A phenylalanine near the start of the target's chain marks one end of a largely nonpolar site, which runs along a β-strand to a loop and a neighbouring helix. The target is bacterial 2-deoxy-D-gluconate 3-dehydrogenase. All structures and binding effects described here come from a predictive model, not from experiment.

The target sequence, possibly only part of the enzyme, is: MAEFGHIDILVNNAGLIRREDALAFSEKDWDDVMNLNIKSVFFMSQAAAKHFIAQGSGGKIINIASMLSFQGGIRVPSYTASKSAVMGVTRLLANEWAKHNINVNAIAPGYMGDQQYPAAARRRAA

The starting design, a 68-residue minibinder, is: MREGKRRRFRVLVAFPVETKDGEEYILAVVFTVTGYPDDDSDRLSRAIIRTARAAKKEYLRRDRKRLQ

Predicted complex (target, then binder):
Amino acid sequence: MAEFGHIDILVNNAGLIRREDALAFSEKDWDDVMNLNIKSVFFMSQAAAKHFIAQGSGGKIINIASMLSFQGGIRVPSYTASKSAVMGVTRLLANEWAKHNINVNAIAPGYMGDQQYPAAARRRAA
Amino acid sequence: MREGKRRRFRVLVAFPVETKDGEEYILAVVFTVTGYPDDDSDRLSRAIIRTARAAKKEYLRRDRKRLQ
């Protein structure tokens, strides 16, 4: 974190998905997804918050959510668990770090709040 | 009419990348975004999302070169 100098905003954009029947889901795939999608999000957020506090200027953390986090889908047990955990951690950290002027939010880019279409002609949104 | 209130925000974007061996790790990149400190989150959020996508796109271009 110190190598980056002054930082105002952290964006956590992790989203590893491993697909397999729940009855056959391996511990390796489980650990890989949990490590990337929730463990790294928490510890990146922790490091950024320590940096924000040292700066004395507050900060913002934006966690990228997915619409799949509430639907669950099929054959994505670790992804579903990790994205549910991210929502819980987001609420916890928003509450706990408010006294440090650190905002923690989740945003689902799939609803495209800024009209960011992957391709201009992808259906013309018609 | 206050034109001097814009600020530079330094944004650290963390996103997953994959090596040739299939190992995945988090890459963090710093970008600068100009905006108003108390602006609606829409404008700042759009700039942040655009920056994050550009960083990911540029990384994917470089990774494609490394596939050789």
């Amino acid at each position: 974190m110190a190598e980056f100098g002054h930082i105002d905003i952290l964006v956590n954009n992790a989203g590893l998905i491993r697909r397999e029947d729940a009855l056959a889901f391996s511990e390796k795939d489980w650990d890989d997804v949990m490590n990337l999608n929730i463990k790294s999000v928490f510890f990146m957020s922790q490091a950024a918050a320590k940096h924000f506090i040292a700066q004395g200027s507050g900060g913002k953390i934006i966690n990228i959510a997915s619409m799949l986090s509430f639907q669950g889908g099929i054959r994505v047990p670790s992804y579903t668990a990790s994205k549910s955990a991210v929502m819980g951690v987001t609420r916890l950290l928003a509450n706990e770090w408010a006294k440090h002027n650190i905002n923690v939010n989740a945003i689902a880019p799939g609803y495209m709040g800024d009209q960011q279409y992957p391709a201009a002609a992808r259906r013309r949104a018609a | 009419m206050r034109e001097g209130k814009r600020r530079r925000f330094r944004v650290l974007v963390a996103f997953p990348v994959e090596t040739k061996d299939g190992e995945e790790y988090i890459l963090a990149v710093v970008f600068t975004v100009t905006g108003y400190p108390d602006d609606d989150s829409d404008r700042l959020s759009r700039a942040i999302i655009r920056t994050a996508r550009a960083a990911k796109k540029e990384y994917l271009r470089r990774d494609r070169k490394r596939l050789q």

The binder's first strand pairs with the target's strand through backbone hydrogen bonds from binder residues R10, L12 and A14, while its second strand and helix cover the flanking surfaces. Each variant is made from the running best, initially this design, and compared with it.

The first variant combines R10→E with A14→E, and predicted affinity decreases sharply. Binder R10 had hydrogen-bonded to the backbone of target F4 and H6, and binder A14 had rested against target M44. The variant cannot be placed reliably. Plausibly one glutamate is repelled by target D8 and the other brings charge into a nonpolar space.

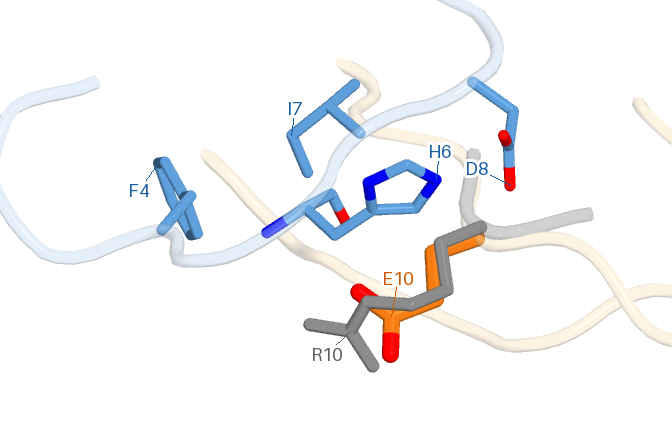
R10→E beside target F4, H6, I7 and D8, with the old side chain gray, the new one orange and target residues blue. Here and below, any dashes link polar atoms that lie close in one sampled model; the text follows the consensus of the predictions, so the two can differ.

With E24→P and S45→R, the design outperforms the start in silico. On the binder's second strand, proline keeps the glutamate's contacts with target L16 and L36 and adds target D32. On the helix, arginine settles against target I107, which serine only grazed. Binder E18 also gains a salt bridge to target R18. An uncharged ring probably suits the leucines and nearby aspartate better than an acid does, though either mutation could be responsible. Both are carried forward.

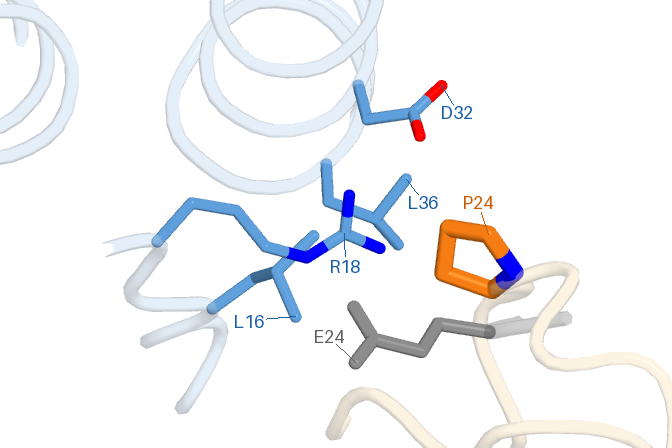
E24→P among target L16, R18, D32 and L36.

Introducing V13→N, F15→Y and R46→E causes a large decrease in predicted affinity. Previously, binder V13 lay against target V11, F15 against target N13, and R46 just within reach of target M112. No dependable binding arrangement emerges. Asparagine is polar and a poorer strand former than valine, which makes it a reasonable suspect.

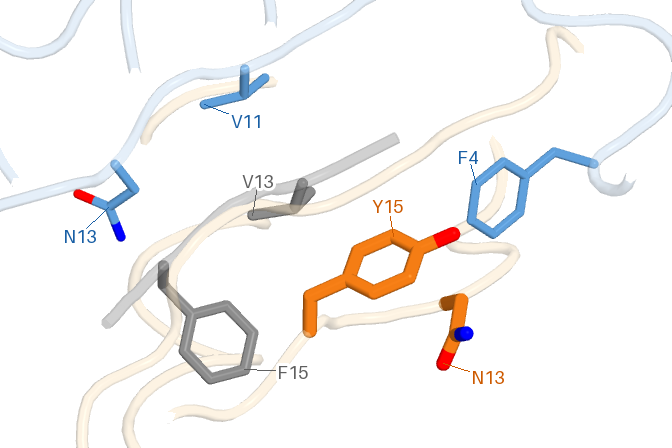
F15→Y and V13→N, overlaid on the earlier design's pose, with target F4, V11 and N13.

A variant carrying P16→Y and I48→L underperforms in silico. Tyrosine trades the proline's contact with target A14 for target L16 and L36, while leucine retains the isoleucine's partners, target I9 and I62. The aromatic ring may fit less neatly beside the target loop, or the altered branching at binder position 48 may matter.

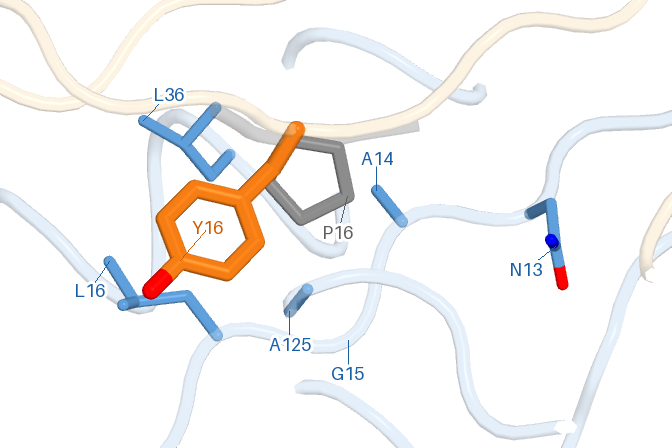
P16→Y near target A14, G15, L16 and L36.

Predicted affinity decreases with P24→D and R45→V. Aspartate forms a salt bridge with target R18 and still meets target L36, but gives up the proline's contacts with L16 and D32. Valine keeps the arginine's partner, target I107, and adds I62. The new charge pair and contact apparently fail to repay the lost packing.

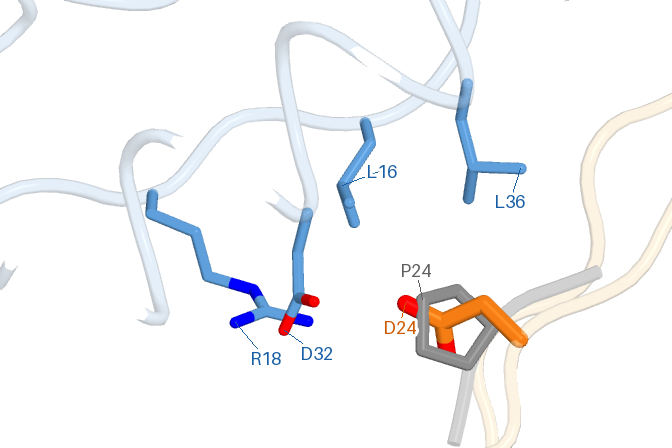
P24→D with target L16, R18, D32 and L36.

The combination of R10→P, I26→T and I48→L underperforms severely in silico. In the running best, binder R10 hydrogen-bonds to the backbone of target D8 and I9, I26 lies on target L36 and S40, and I48 on target I9 and I62. The variant has no convincing docked position. Proline lacks an amide hydrogen and probably interrupts the strand pairing, while threonine offers less nonpolar surface.

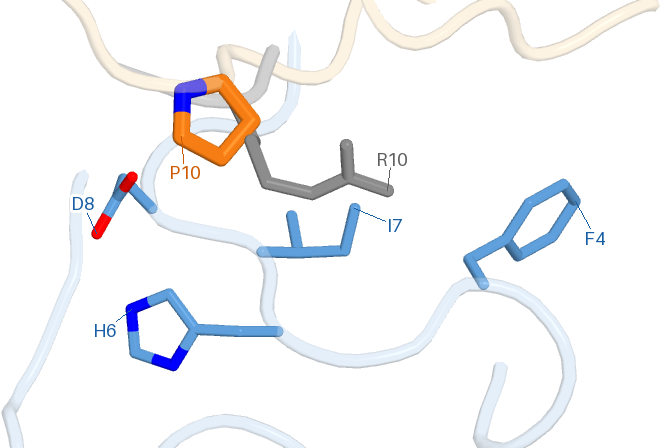
R10→P, superimposed on the earlier design's pose, beside target F4, H6, I7 and D8.

When V13→F is paired with F15→L, predicted affinity decreases. The new phenylalanine keeps the valine's contact with target V11 and reaches target N13, but the leucine only skims N13, where F15 had packed. Binder A28 also gains target F4. Moving the ring along the strand seems a poor exchange, although these contacts do not clearly show why.

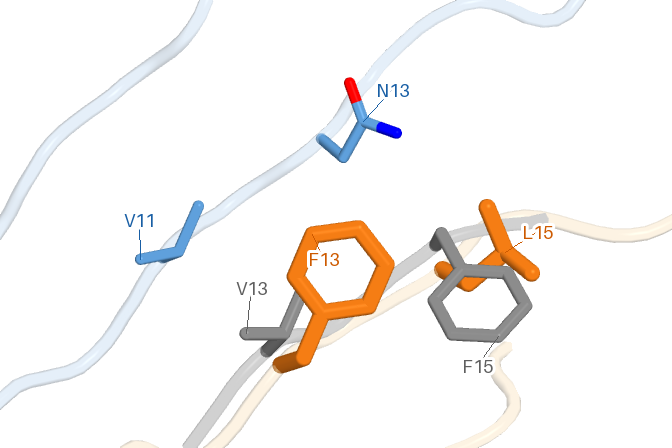
V13→F and F15→L opposite target V11 and N13.

The mutations V13→E and G22→W bring a steep decrease in predicted affinity. Binder V13 had covered target V11, while G22 scarcely reached target R18, and the new complex is too uncertain to read. A carboxylate facing valine is probably costly, and tryptophan may not tolerate the backbone shape that glycine allows.

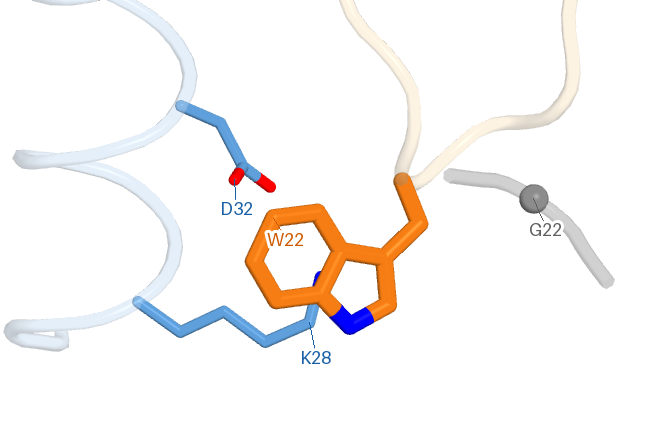
G22→W near target K28 and D32.

With R8→E, I26→E and I49→L, the binder underperforms in silico. Its position 8 remains at the fringe of target D8, and position 49 stays on target I64 and I107. Binder E26, however, only brushes target L36, S40 and M44, whereas isoleucine sat firmly on the first two. The binder shifts, and its G22 backbone gains a hydrogen bond to target R18. Weaker packing on the target helix is the likeliest cost.

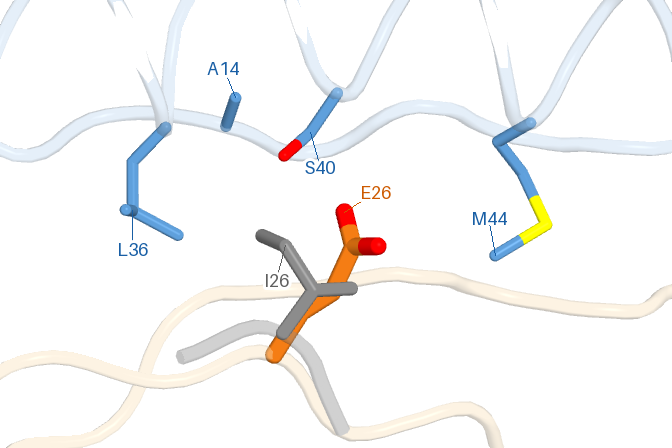
I26→E facing target A14, L36, S40 and M44.

Next come L12→V and I48→M, and predicted affinity decreases. Valine preserves the leucine's backbone bonds and its contacts with target F4, I7 and L10, but falls short of target M1. Methionine keeps target I9 and loses I62. Elsewhere, binder P16 gains target G15 and binder V30 loses target I7. The nonpolar surfaces flanking the strand appear less well covered.

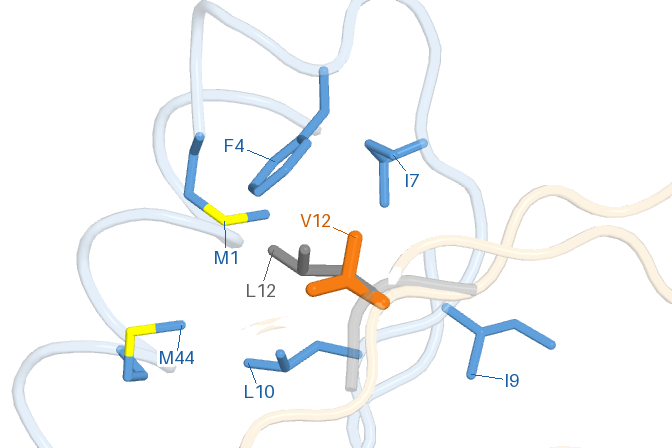
L12→V among target M1, F4, I7 and L10.

Together, P16→L and I26→S underperform the running best in silico. Leucine retains target A14 and adds L36, but serine has no lasting contact where isoleucine met target L36 and S40. Binder P24 loses target D32, although binder R10 and I49 pick up target I7 and I62, respectively. The result is again consistent with a need for nonpolar bulk at binder position 26.

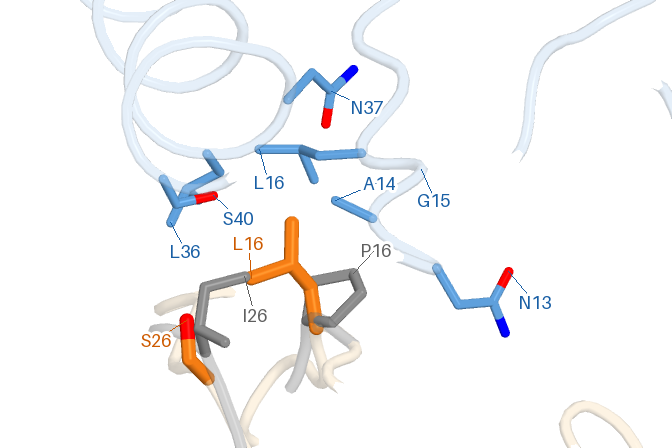
P16→L and I26→S near target A14, L16, L36 and S40.

For P24→D, A28→F and R46→D, the outcome is a decrease in predicted affinity. Binder D24 keeps only target L36 of the proline's partners, and D46 loses the arginine's faint touch on target M112. Phenylalanine engages target F4 and M44, which alanine hardly reached, but the binder moves and its I26 leaves target L36 and S40. The larger ring may gain its contacts by prising a neighbour away.

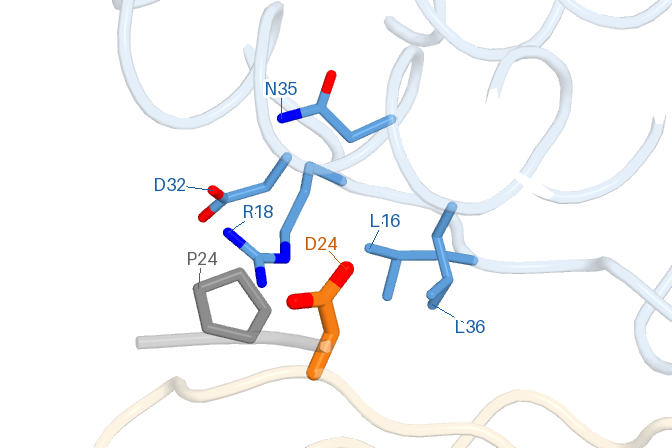
P24→D beside target L16, R18, D32, N35 and L36.

A variant with P24→V and R45→E underperforms in silico. Glutamate stays on target I107 and adds a salt bridge to target K60 and a hydrogen bond to N105. Valine holds target L36 but loses L16 and D32, and the bridge from binder E18 to target R18 disappears. Nonpolar character alone does not seem to reproduce the proline's fit.

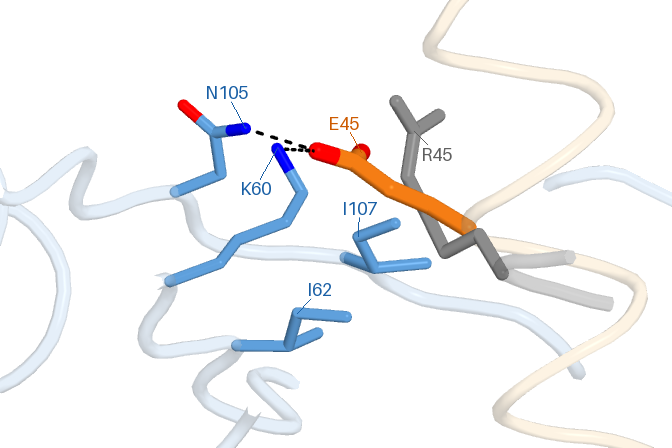
R45→E with target K60, I62, N105 and I107.

After F9→N, V13→Q and G22→F, predicted affinity decreases greatly. Binder F9 had lain across target D8 and I9, V13 against target V11, and G22 at the edge of target R18. The variant finds no trustworthy placement. Every polar replacement of binder V13 so far has ended this way, suggesting a need for a nonpolar side chain, though each came with other mutations.

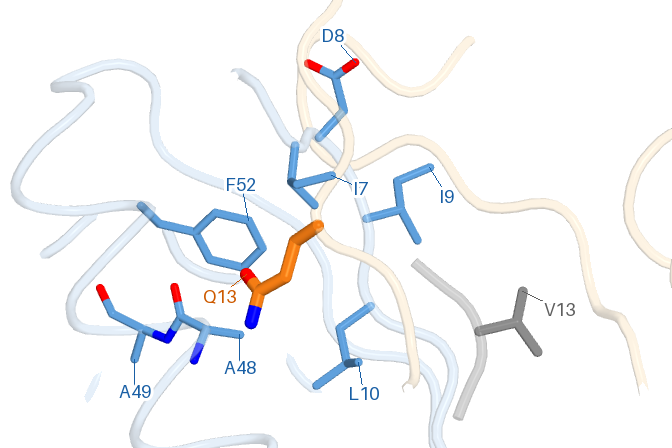
V13→Q, laid onto the earlier design's pose, with target I7, D8, I9 and L10.

The pair L12→M and I48→Q underperforms in silico. Methionine retains the leucine's packing partners and backbone bonds, whereas glutamine loses target I62 and hardly meets I9. The binder shifts, its R10 gaining target H6 and its P24 losing target D32. A polar amide against the target's isoleucines is the more likely liability.

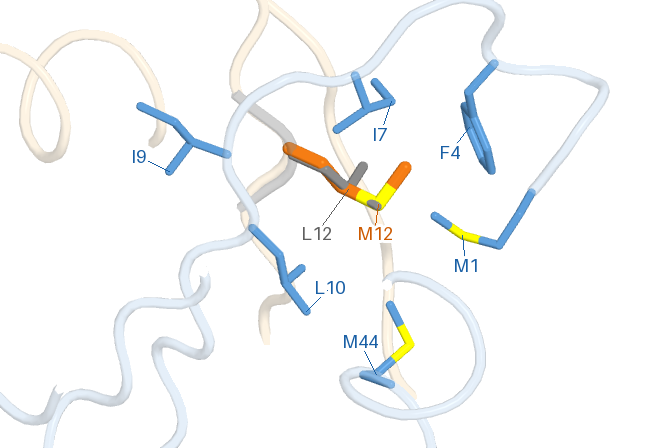
L12→M among target M1, F4, I7 and L10.

With S41→D, R50→A and R53→L, predicted affinity increases greatly. Binder positions 41 and 50 have no persistent target contact before or after, but leucine rests on target P109, which arginine only grazed. Binder A52 now meets target V11 and hydrogen-bonds through its backbone to target N13, while binder R45 leaves target I107. Replacing long, charged side chains may let the helix seat more closely, though no mutation can be credited alone. All three enter the running best.

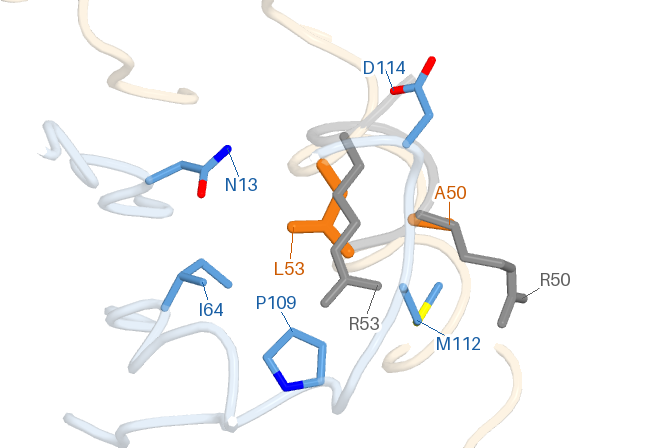
R53→L and R50→A near target N13, I64, P109 and M112.

Adding M1→S, D42→A and I48→T gives a variant that underperforms by a wide margin in silico. Binder positions 1 and 42 make no stable target contact in either form. Threonine still meets target I9, as isoleucine did, and binder L44 joins it there. The contacts do not explain so large a loss; burial of a hydroxyl or a less stable helix might.

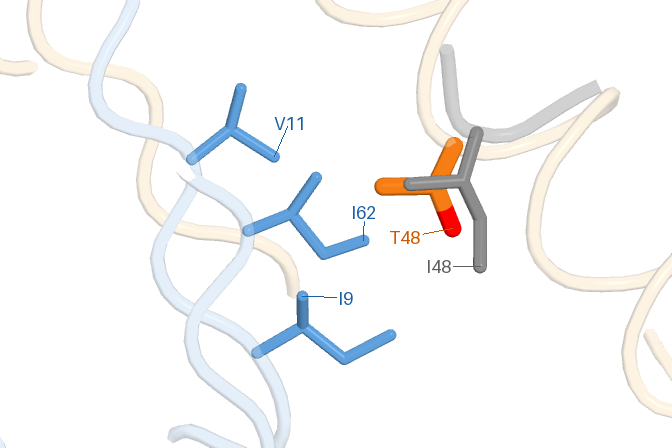
I48→T beside target I9, V11 and I62.

The best design overall carries E24→P, S41→D, S45→R, R50→A and R53→L. It far outperforms the start in silico, and its interface is predicted with confidence.

Its sequence is: MREGKRRRFRVLVAFPVETKDGEPYILAVVFTVTGYPDDDDDRLRRAIIATALAAKKEYLRRDRKRLQ

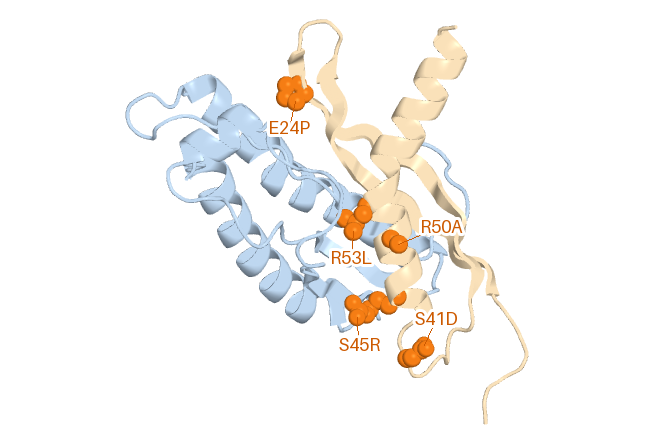
The final complex, with the target pale blue, the binder pale orange and side chains that differ from the start as orange spheres.

The predictions favor a binder that pairs a strand with target D8 through N13 and covers the nonpolar surface on both sides. Binder R10, L12 and A14 supply the backbone bonds, with arginine also reaching the target loop, leucine filling the space by target F4, and a small side chain facing target M44. Valine is preferred at binder position 13, as are prolines at 16 and 24 and isoleucine at 26, against the target's loop and helix. On the binder helix, nonpolar I48, I49, A52 and L53 cover target I9, I107, V11 and P109, respectively. Charges suit the rim, where binder R7 and E23 pair with target D8 and K28.

Because mutations came in groups, these preferences are inferences. They argue against proline at binder position 10, polar or charged side chains at 13, 14, 26 and 48, and extra bulk or salt bridges gained at the expense of existing packing.